Designing a minibinder for a helical surface of CheR

The binder covers a mostly helical surface of CheR, a chemotaxis protein methyltransferase from Burkholderiales. Two neighbouring target helices form the site, with a band of hydrophobic side chains between them and charged residues toward the edges. The binder is a helical protein of 69 residues. Every structure and binding effect described here is a computed estimate that experiments would have to confirm.

Target sequence: MGVEGMQAQAAGDLVVLVVDDNVDAADSLRCLLELLGCTAVTAYDGPSAVQLAAQARVQLAIIDLDLPGFDGCEVLRRLKSDASLAPERAVCLTGQGRSADRQRCLNAGFDEFWSKPLKMTDLSRALVSSQEAMRARLGQRGAVVLDADATERAR

Starting binder sequence: SLSPEEEELLERFIFRALKRRFPHYSDEEVFELFREQFENEDLEIIFNAFRKLRGMTPEELRRFLREFQ

Predicted starting complex, target first:
């Protein structure tokens, strides 16, 4: 009987969309995300990103600003035009880091703006925050107080 | 800060995953890709993210990594 009456908890099935025309970078990030327990989907251009988002409910989108064809801002605009495609959170990733790019990303509706190269501190924070938000909506309590209490005082 | 064993276990786990994703790459090409994406300082960050995202204690994650060798 393959009936799945209870999963061992939907532990970390955070769906992350990665959009980057650098295939090795996108696929390497996908690999890391999958290792961490996320479901990762990768697209290498704008139209593919929109198509893939239709196949999965995305919690976090990490979208390179500079893409062939239509850019990352246009990708996000198209995703947000349909509630079934809209990610819960979107991050713009760019190699330039100029203030004009930041403003463009904010105007397009990105929640965060990151400079390349991708920093593991930014990624880790975004993944953990997105998972905590997802779990809170599912009634899951999993938030750990920040490490001020890491010393295990009671023991 | 990760012990040398924890670092090695995590590096090997990541390396094997990259080899599966890039089956046409040589070991040297996969090492280069790993070095382009991750620095040694990133390993502790990745370890902690791994633990939190999968709901493991540090001890559980160490055991998990050892068992997948």
């Amino acid at each position: 009987m393959g009936v799945e009456g209870m999963q061992a908890q939907a532990a970390g099935d955070l769906v992350v969309l990665v959009v980057d025309d650098n295939v090795d970078a996108a696929d390497s990030l996908r690999c890391l995300l999958e290792l961490l327990g996320c479901t990762a989907v990768t697209a290498y251009d704008g139209p593919s990103a929109v198509q893939l988002a239709a196949q999965a409910r995305v919690q976090l989108a990490i979208i390179d600003l500079d893409l062939p064809g239509f850019d990352g801002c246009e990708v996000l605009r198209r995703l947000k035009s349909d509630a079934s495609l809209a990610p819960e959170r979107a991050v713009c990733l760019t190699g330039q880091g100029r203030s004009a790019d930041r403003q463009r990303c904010l105007n397009a509706g990105f929640d965060e703006f990151w400079s390349k190269p991708l920093k593991m501190t930014d990624l880790s924070r975004a993944l953990v925050s997105s998972q905590e938000a997802m779990r809170a909506r599912l009634g899951q309590r999993g938030a750990v107080v920040l490490d001020a209490d890491a010393t295990e005082r009671a023991r | 800060s990760l012990s040398p064993e924890e670092e090695e276990l995590l590096e090997r786990f990541i390396f094997r995953a990259l080899k599966r994703r890039f089956p046409h790459y040589s070991d040297e090409e996969v090492f280069e890709l790993f070095r382009e994406q991750f620095e040694n300082e990133d390993l502790e960050i990745i370890f902690n993210a791994f633990r939190k995202l999968r709901g493991m204690t540090p001890e559980e994650l160490r055991r998990f990594l050892r068992e997948f060798q």

At the start, the binder's first helix lies along the target helix carrying Ser28, Cys31 and Leu35. Its third helix covers the target's Leu36 and the stretch from Met120 to Gln131. Each variant is made from the baseline, the best design so far, and compared with it.

Variant 1 is F22N+F38L+K52S. The binder's Phe22 rests on the target's Asp24, Asp27 and Ser28, Phe38 on Leu32 and Met120, and Lys52 on Val128. The combination is predicted to be severely damaging. No reliable bound arrangement emerges. Removing two aromatic rings probably leaves the interface underfilled, although the edits cannot be judged separately.

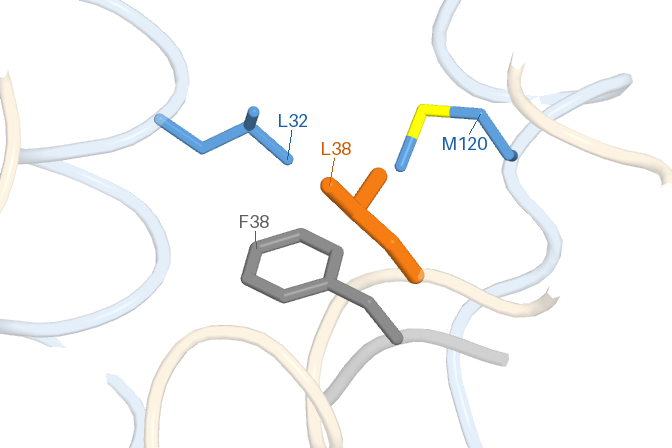
F38L beside the target's Leu32 and Met120, with the old side chain in gray, the new one in orange and target residues in blue. Each close-up shows one of several predicted models, with close polar atoms joined by dashes; the text goes by what most predictions agree on, which may be fewer bonds.

Variant 2 makes a single edit, F50Y, to a ring that lies against the target's Leu36. Computed binding goes down. Tyr50 still meets Leu36, but the binder's Arg54 loses its contact with that leucine. The added hydroxyl may be hard to accommodate among nonpolar neighbours.

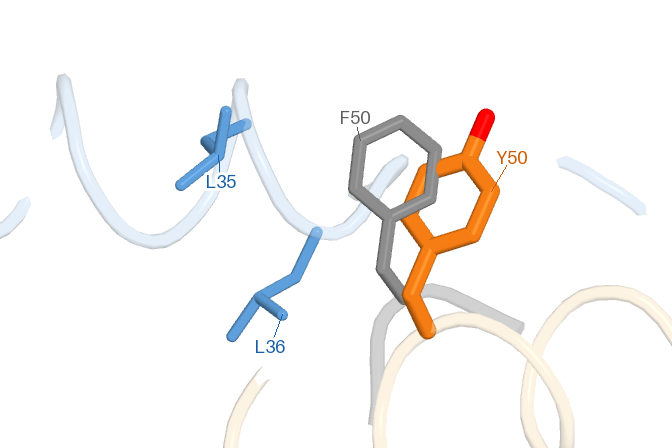
F50Y with the target's Leu35 and Leu36.

Variant 3, R21E, reverses a charge. The binder's Arg21 touches the target's Asp27 and forms a salt bridge with Glu34, while sitting near the positive Arg30. The edit is expected to enhance affinity, and it enters the baseline. Glu21 pairs with Arg30 and lies against Cys31, though it now has a like charge nearby in Asp27. On this mixed patch, pairing with Arg30 appears to be worth more than pairing with Glu34.

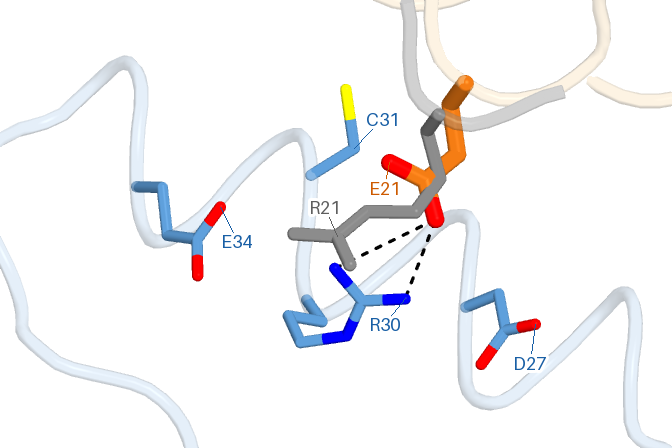
R21E with the target's Asp27, Arg30, Cys31 and Glu34.

In variant 4, I46Q replaces an isoleucine in contact with the target's Met120. The edit is predicted to be tolerated, without a gain, so the baseline stays. Gln46 keeps that contact and hydrogen-bonds to Ser124 and the Met120 backbone, while the binder's Leu33 and Ile45 lose packing. The new bonds may only repay that loss and the cost of taking an amide out of water.

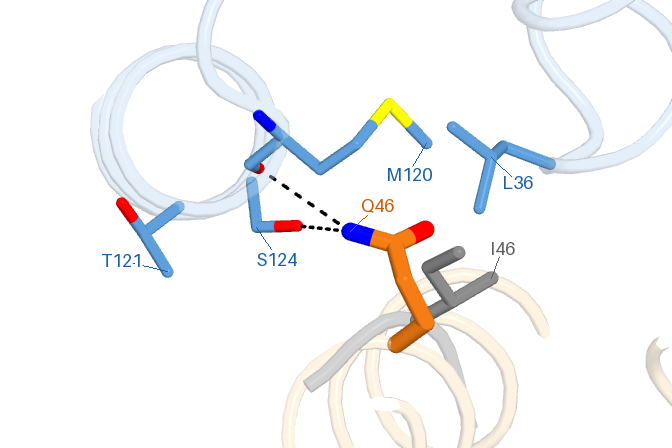
I46Q with the target's Leu36, Met120, Thr121 and Ser124.

Variant 5 is L18P+E39Q+E41Q+G55S. The binder's Leu18 sits on the target's Ser28 and Cys31. In the current model, Glu39 touches Pro117 and Lys119 and makes a backbone hydrogen bond with Leu118, while Glu41 touches Lys119 and Met120 and bonds to the latter's backbone. Gly55 has no stable partner. This variant is predicted to bind far worse, and its position on the target becomes uncertain. Proline is a plausible culprit because it lacks the backbone hydrogen a helix needs, but it is not tested alone.

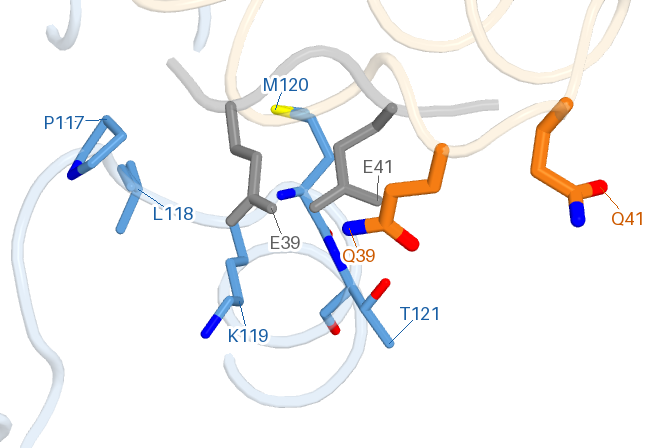
E39Q and E41Q, overlaid on the earlier design's pose, with target residues Pro117 through Thr121.

Variant 6 combines E36L+E39W+E41P+R54M. The binder's Glu36 grazes the target's Pro117, and Glu39 and Glu41 sit as just described. Arg54 contacts Gln9, Leu36 and Gly37 and hydrogen-bonds to the Leu35 backbone. Computed binding drops sharply. Leu36 and Trp39 of the binder preserve the old contacts, but Pro41 and Met54 only brush the target. Both have lost hydrogen bonds to its backbone, which may account for the drop.

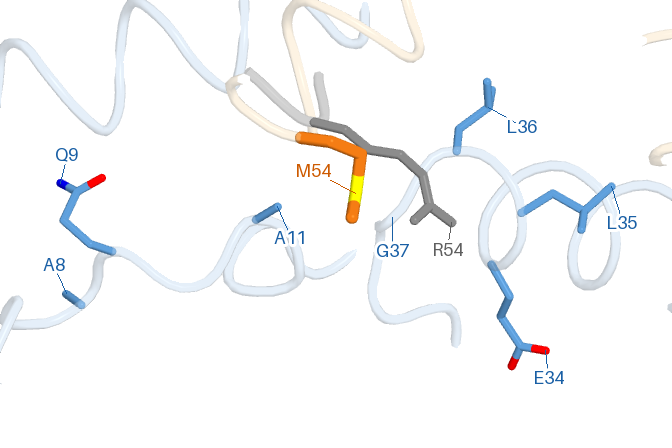
R54M with nearby target residues, including Gln9, Leu35, Leu36 and Gly37.

Variant 7 is Q37K+F38I+M56S. The binder's Gln37 touches the target's Ala25 and shares a backbone hydrogen bond with Leu118. Phe38 now nestles among Ser28, Leu29, Leu32 and Leu118, and Met56 makes no lasting contact. The variant is far inferior by the score. Lys37 only skims the surface, Ile38 and Ser56 have no stable partners, and Glu39 loses its backbone bond. A short, branched isoleucine probably cannot reach where the ring does, though the other edits may contribute.

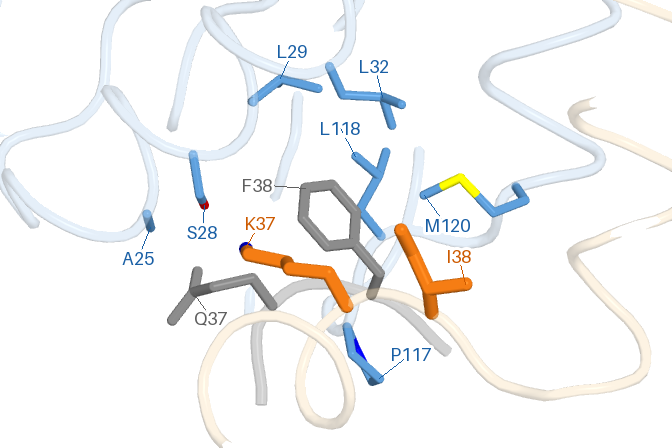
Q37K and F38I with nearby target residues, including Ala25, Ser28, Leu32 and Leu118.

Variant 8 brings E11R+I14V+A49L+F68N. The binder's Ile14 lies on the target's Leu35 and Ala49 on Ser124, while Glu11 and Phe68 have no regular contacts. The set is predicted to be advantageous, and all four edits join the baseline. Val14 keeps Leu35, Leu49 reaches Leu36 and Leu127 as well as Ser124, and Phe38 regains a contact with Met120. Filling the space between the target's helices is the likeliest explanation, but no variant isolates A49L.

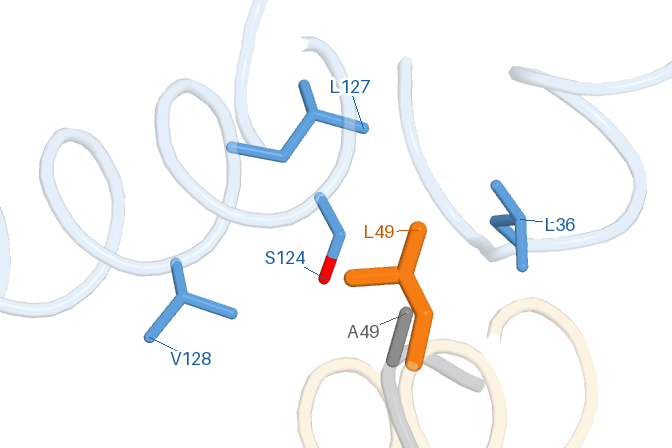
A49L with the target's Leu36, Ser124, Leu127 and Val128.

Variant 9 is A17L+Q37R+L53I. The binder's Ala17 faces the target's Leu35, and Gln37 now only grazes Ala25, Ser28 and Leu118. Leu53 lies against Leu127 and Gln131, with a backbone hydrogen bond to the latter. These edits are expected to reduce affinity greatly, and no dependable complex is modelled. Leucine may be too large for position 17, or isoleucine may branch too near the backbone at 53.

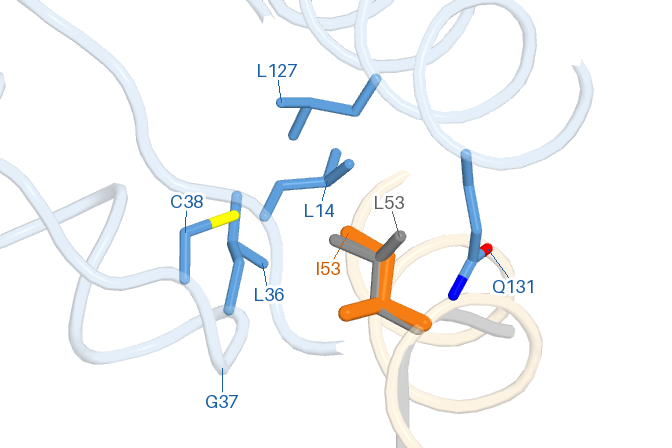
L53I with nearby target residues, including Leu36, Leu127 and Gln131.

In variant 10, K52R changes a lysine that lightly touches the target's Val128 and Gln131. Computed binding hardly moves, and the lysine stays. Arg52 rests on Val128 and forms a salt bridge with Glu132, but it also approaches Arg135. Attraction and repulsion may roughly cancel here.

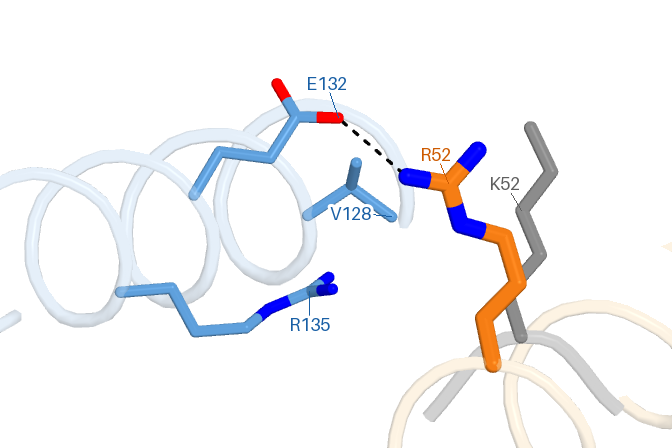
K52R with the target's Val128, Glu132 and Arg135.

Variant 11 is L33K+D42F+L49F+L53Y. The binder's Leu33 contacts the target's Ser28, and Asp42 currently has no firm partner. Leu49 covers Leu36, Ser124 and Leu127, and Leu53 sits at Leu127 and Gln131. The result is predicted to bind much worse. The binder shifts: Phe42 meets Leu32 and Met120, and Tyr53 gains hydrogen bonds to Glu132 and Arg135 but leaves Leu127. Phe49 loses Ser124, Lys33 loses Ser28, and Phe38 comes off Leu32. The added rings may crowd the binder out of its original fit.

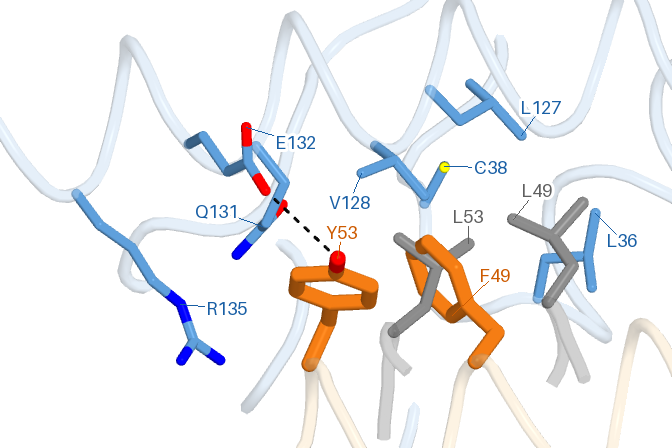
L53Y and L49F with nearby target residues, including Leu36, Leu127, Gln131 and Glu132.

Variant 12 is L33K+D42Y+F50Y. The binder's Leu33 and Asp42 start as before, and Phe50 lies on the target's Leu36. Computed binding falls steeply. Lys33 forms a salt bridge with Asp24, Tyr42 touches Met120, and Tyr50 touches Leu35 and Leu36. However, the binder's Phe22 and Tyr25 stop packing against Asp24, and Leu18 leaves Ser28. The new contacts seem not to repay those losses, and F50Y is already unfavorable alone.

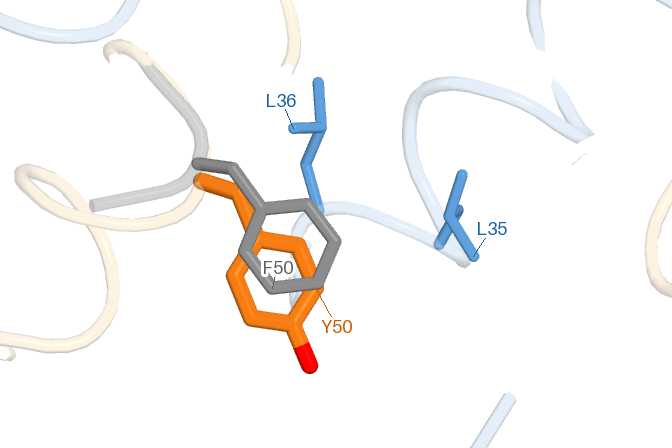
F50Y with the target's Leu35 and Leu36.

Variant 13 is F15Y+E39K+L43F. None of these binder residues holds a persistent contact in the current baseline, including Glu39, whose earlier contacts have lapsed. The variant is superior by the score and becomes the baseline. The new side chains also lack stable target contacts. Elsewhere, Ile46 gains the target's Leu32 and Gln37 gains Ser28, while Phe22 loses Ser28. The contacts do not clearly explain the gain, which may come indirectly from the binder's own packing or charge.

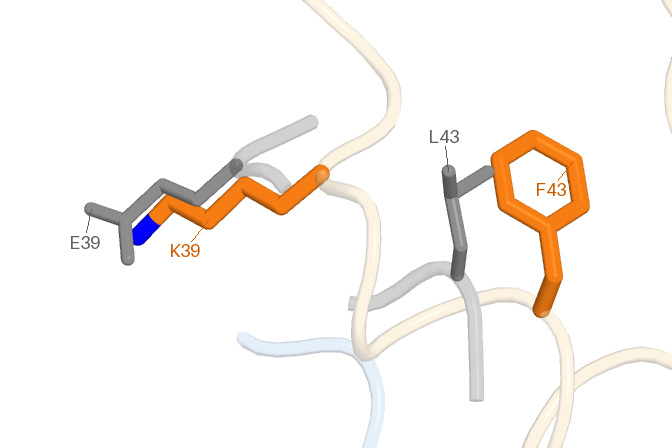
E39K and L43F, with no target residue near enough to draw.

Variant 14 combines L18F+L33F+I46L+K52D. The binder's Leu18 contacts the target's Ser28 and Cys31, and Ile46 contacts Leu32 and Met120. Leu33 brushes Asp24 and Ser28, and Lys52 brushes Val128 and Gln131. The set is expected to reduce affinity. The replacements keep nearly the same partners, with Phe33 resting more firmly on Ser28, so the contacts offer no clear cause.

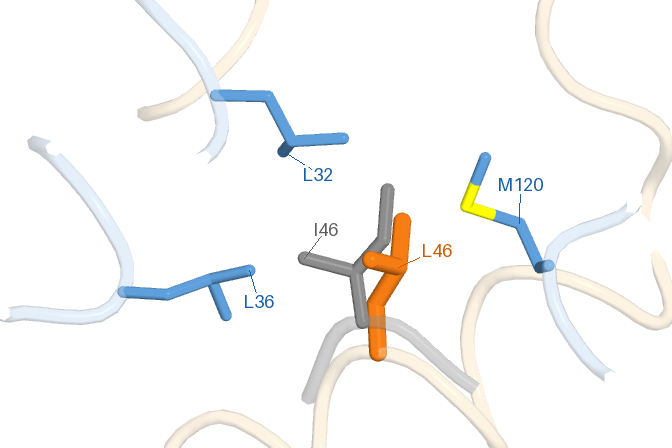
I46L with the target's Leu32, Leu36 and Met120.

Variant 15, F38Y, adds a hydroxyl to the ring lying on the target's Leu32 and Met120. It is predicted to be tolerated but no better, and Phe38 stays. Tyr38 keeps both partners, although the binder's Val14 loses Leu35 and Leu18 loses Cys31. Alongside the variants carrying leucine or isoleucine here, this suggests that the ring matters and that a hydroxyl has room.

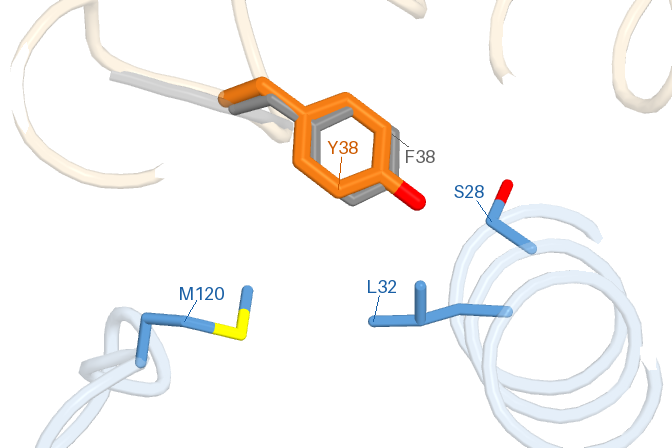
F38Y with the target's Ser28, Leu32 and Met120.

Variant 16 is E21K+D42N+K52F. The binder's Glu21 pairs with the target's Arg30 and touches Asp27 and Cys31. Asp42 now contacts Met120, and Lys52 grazes Val128 and Gln131. Computed binding declines. Lys21 trades the salt bridge for a like charge beside Arg30, and Asn42 loosens from Met120. Phe52 adds packing and a backbone bond to Arg135, but Leu53 loses its bond to Gln131. The result fits a preference for an acid at 21 without isolating it.

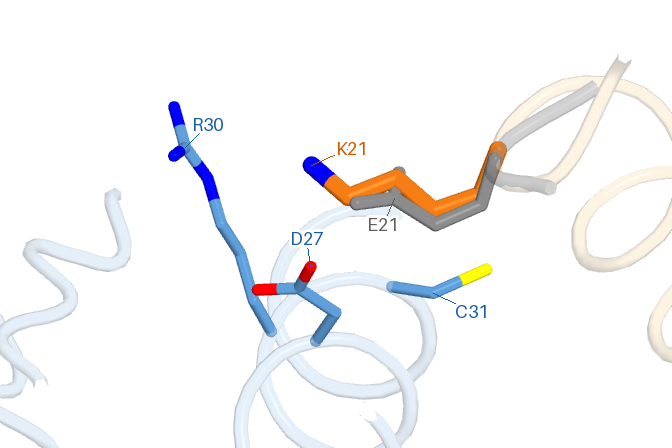
E21K with the target's Asp27, Arg30 and Cys31.

Variant 17, E7Q, neutralizes a binder glutamate with no lasting target contact. Computed binding is essentially unchanged, and the edit is not kept. Gln7 also stays clear of the target, so this charge probably matters little.

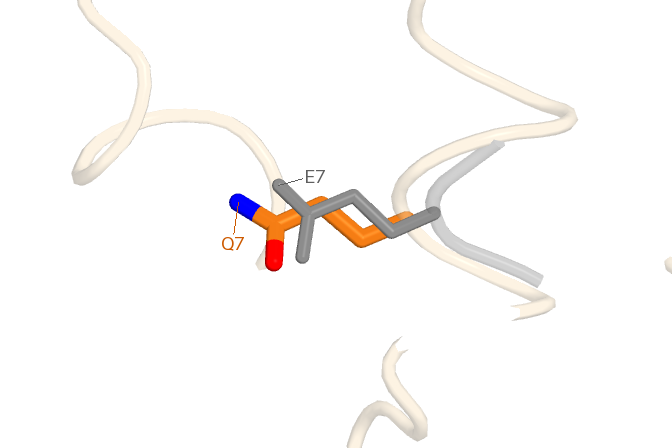
E7Q, with no target residue close enough to show.

The best design overall is variant 13, which carries E11R+I14V+F15Y+R21E+E39K+L43F+A49L+F68N. It has a confidently modelled interface and is predicted to bind far better than the starting design.

Final binder sequence: SLSPEEEELLRRFVYRALKREFPHYSDEEVFELFREQFKNEDFEIIFNLFRKLRGMTPEELRRFLRENQ

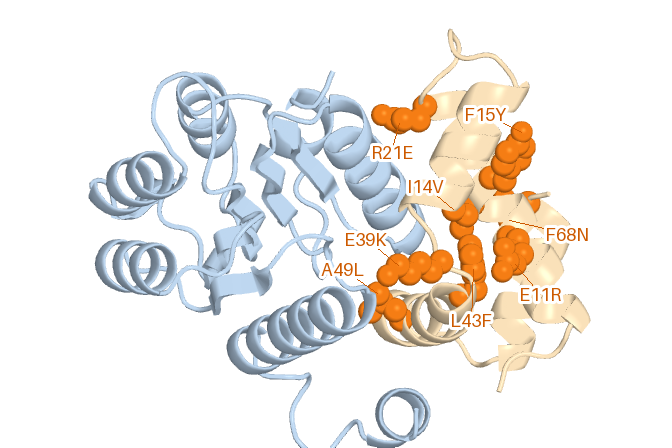
The final complex, with the target in pale blue, the binder in pale orange and side chains that differ from the start as orange spheres.

For this target, the predictions favor a closely fitted hydrophobic centre. Binder Phe13, Val14 and Ala17 cover the target's Leu35, and Leu18 covers Ser28 and Cys31. An aromatic ring at 38 suits Leu32 and Met120, beside isoleucine or glutamine at 46. Leucines at 49 and 53 and phenylalanine at 50 span Leu36 and Leu127. At the edges, the predictions favor glutamate at 21 facing Arg30, and the best design retains Phe22 and Tyr25 over Asp24, with Arg54 bonded to the Leu35 backbone.

The clearest single edit to avoid is tyrosine at 50. Evidence from combined edits also counts against prolines in the contacting helices, aliphatic residues at 38, a positive charge at 21, lysine at 33 and bulky rings at 42, 49 and 53. Extra polar bonds from 46 or 52 bring no predicted gain on their own.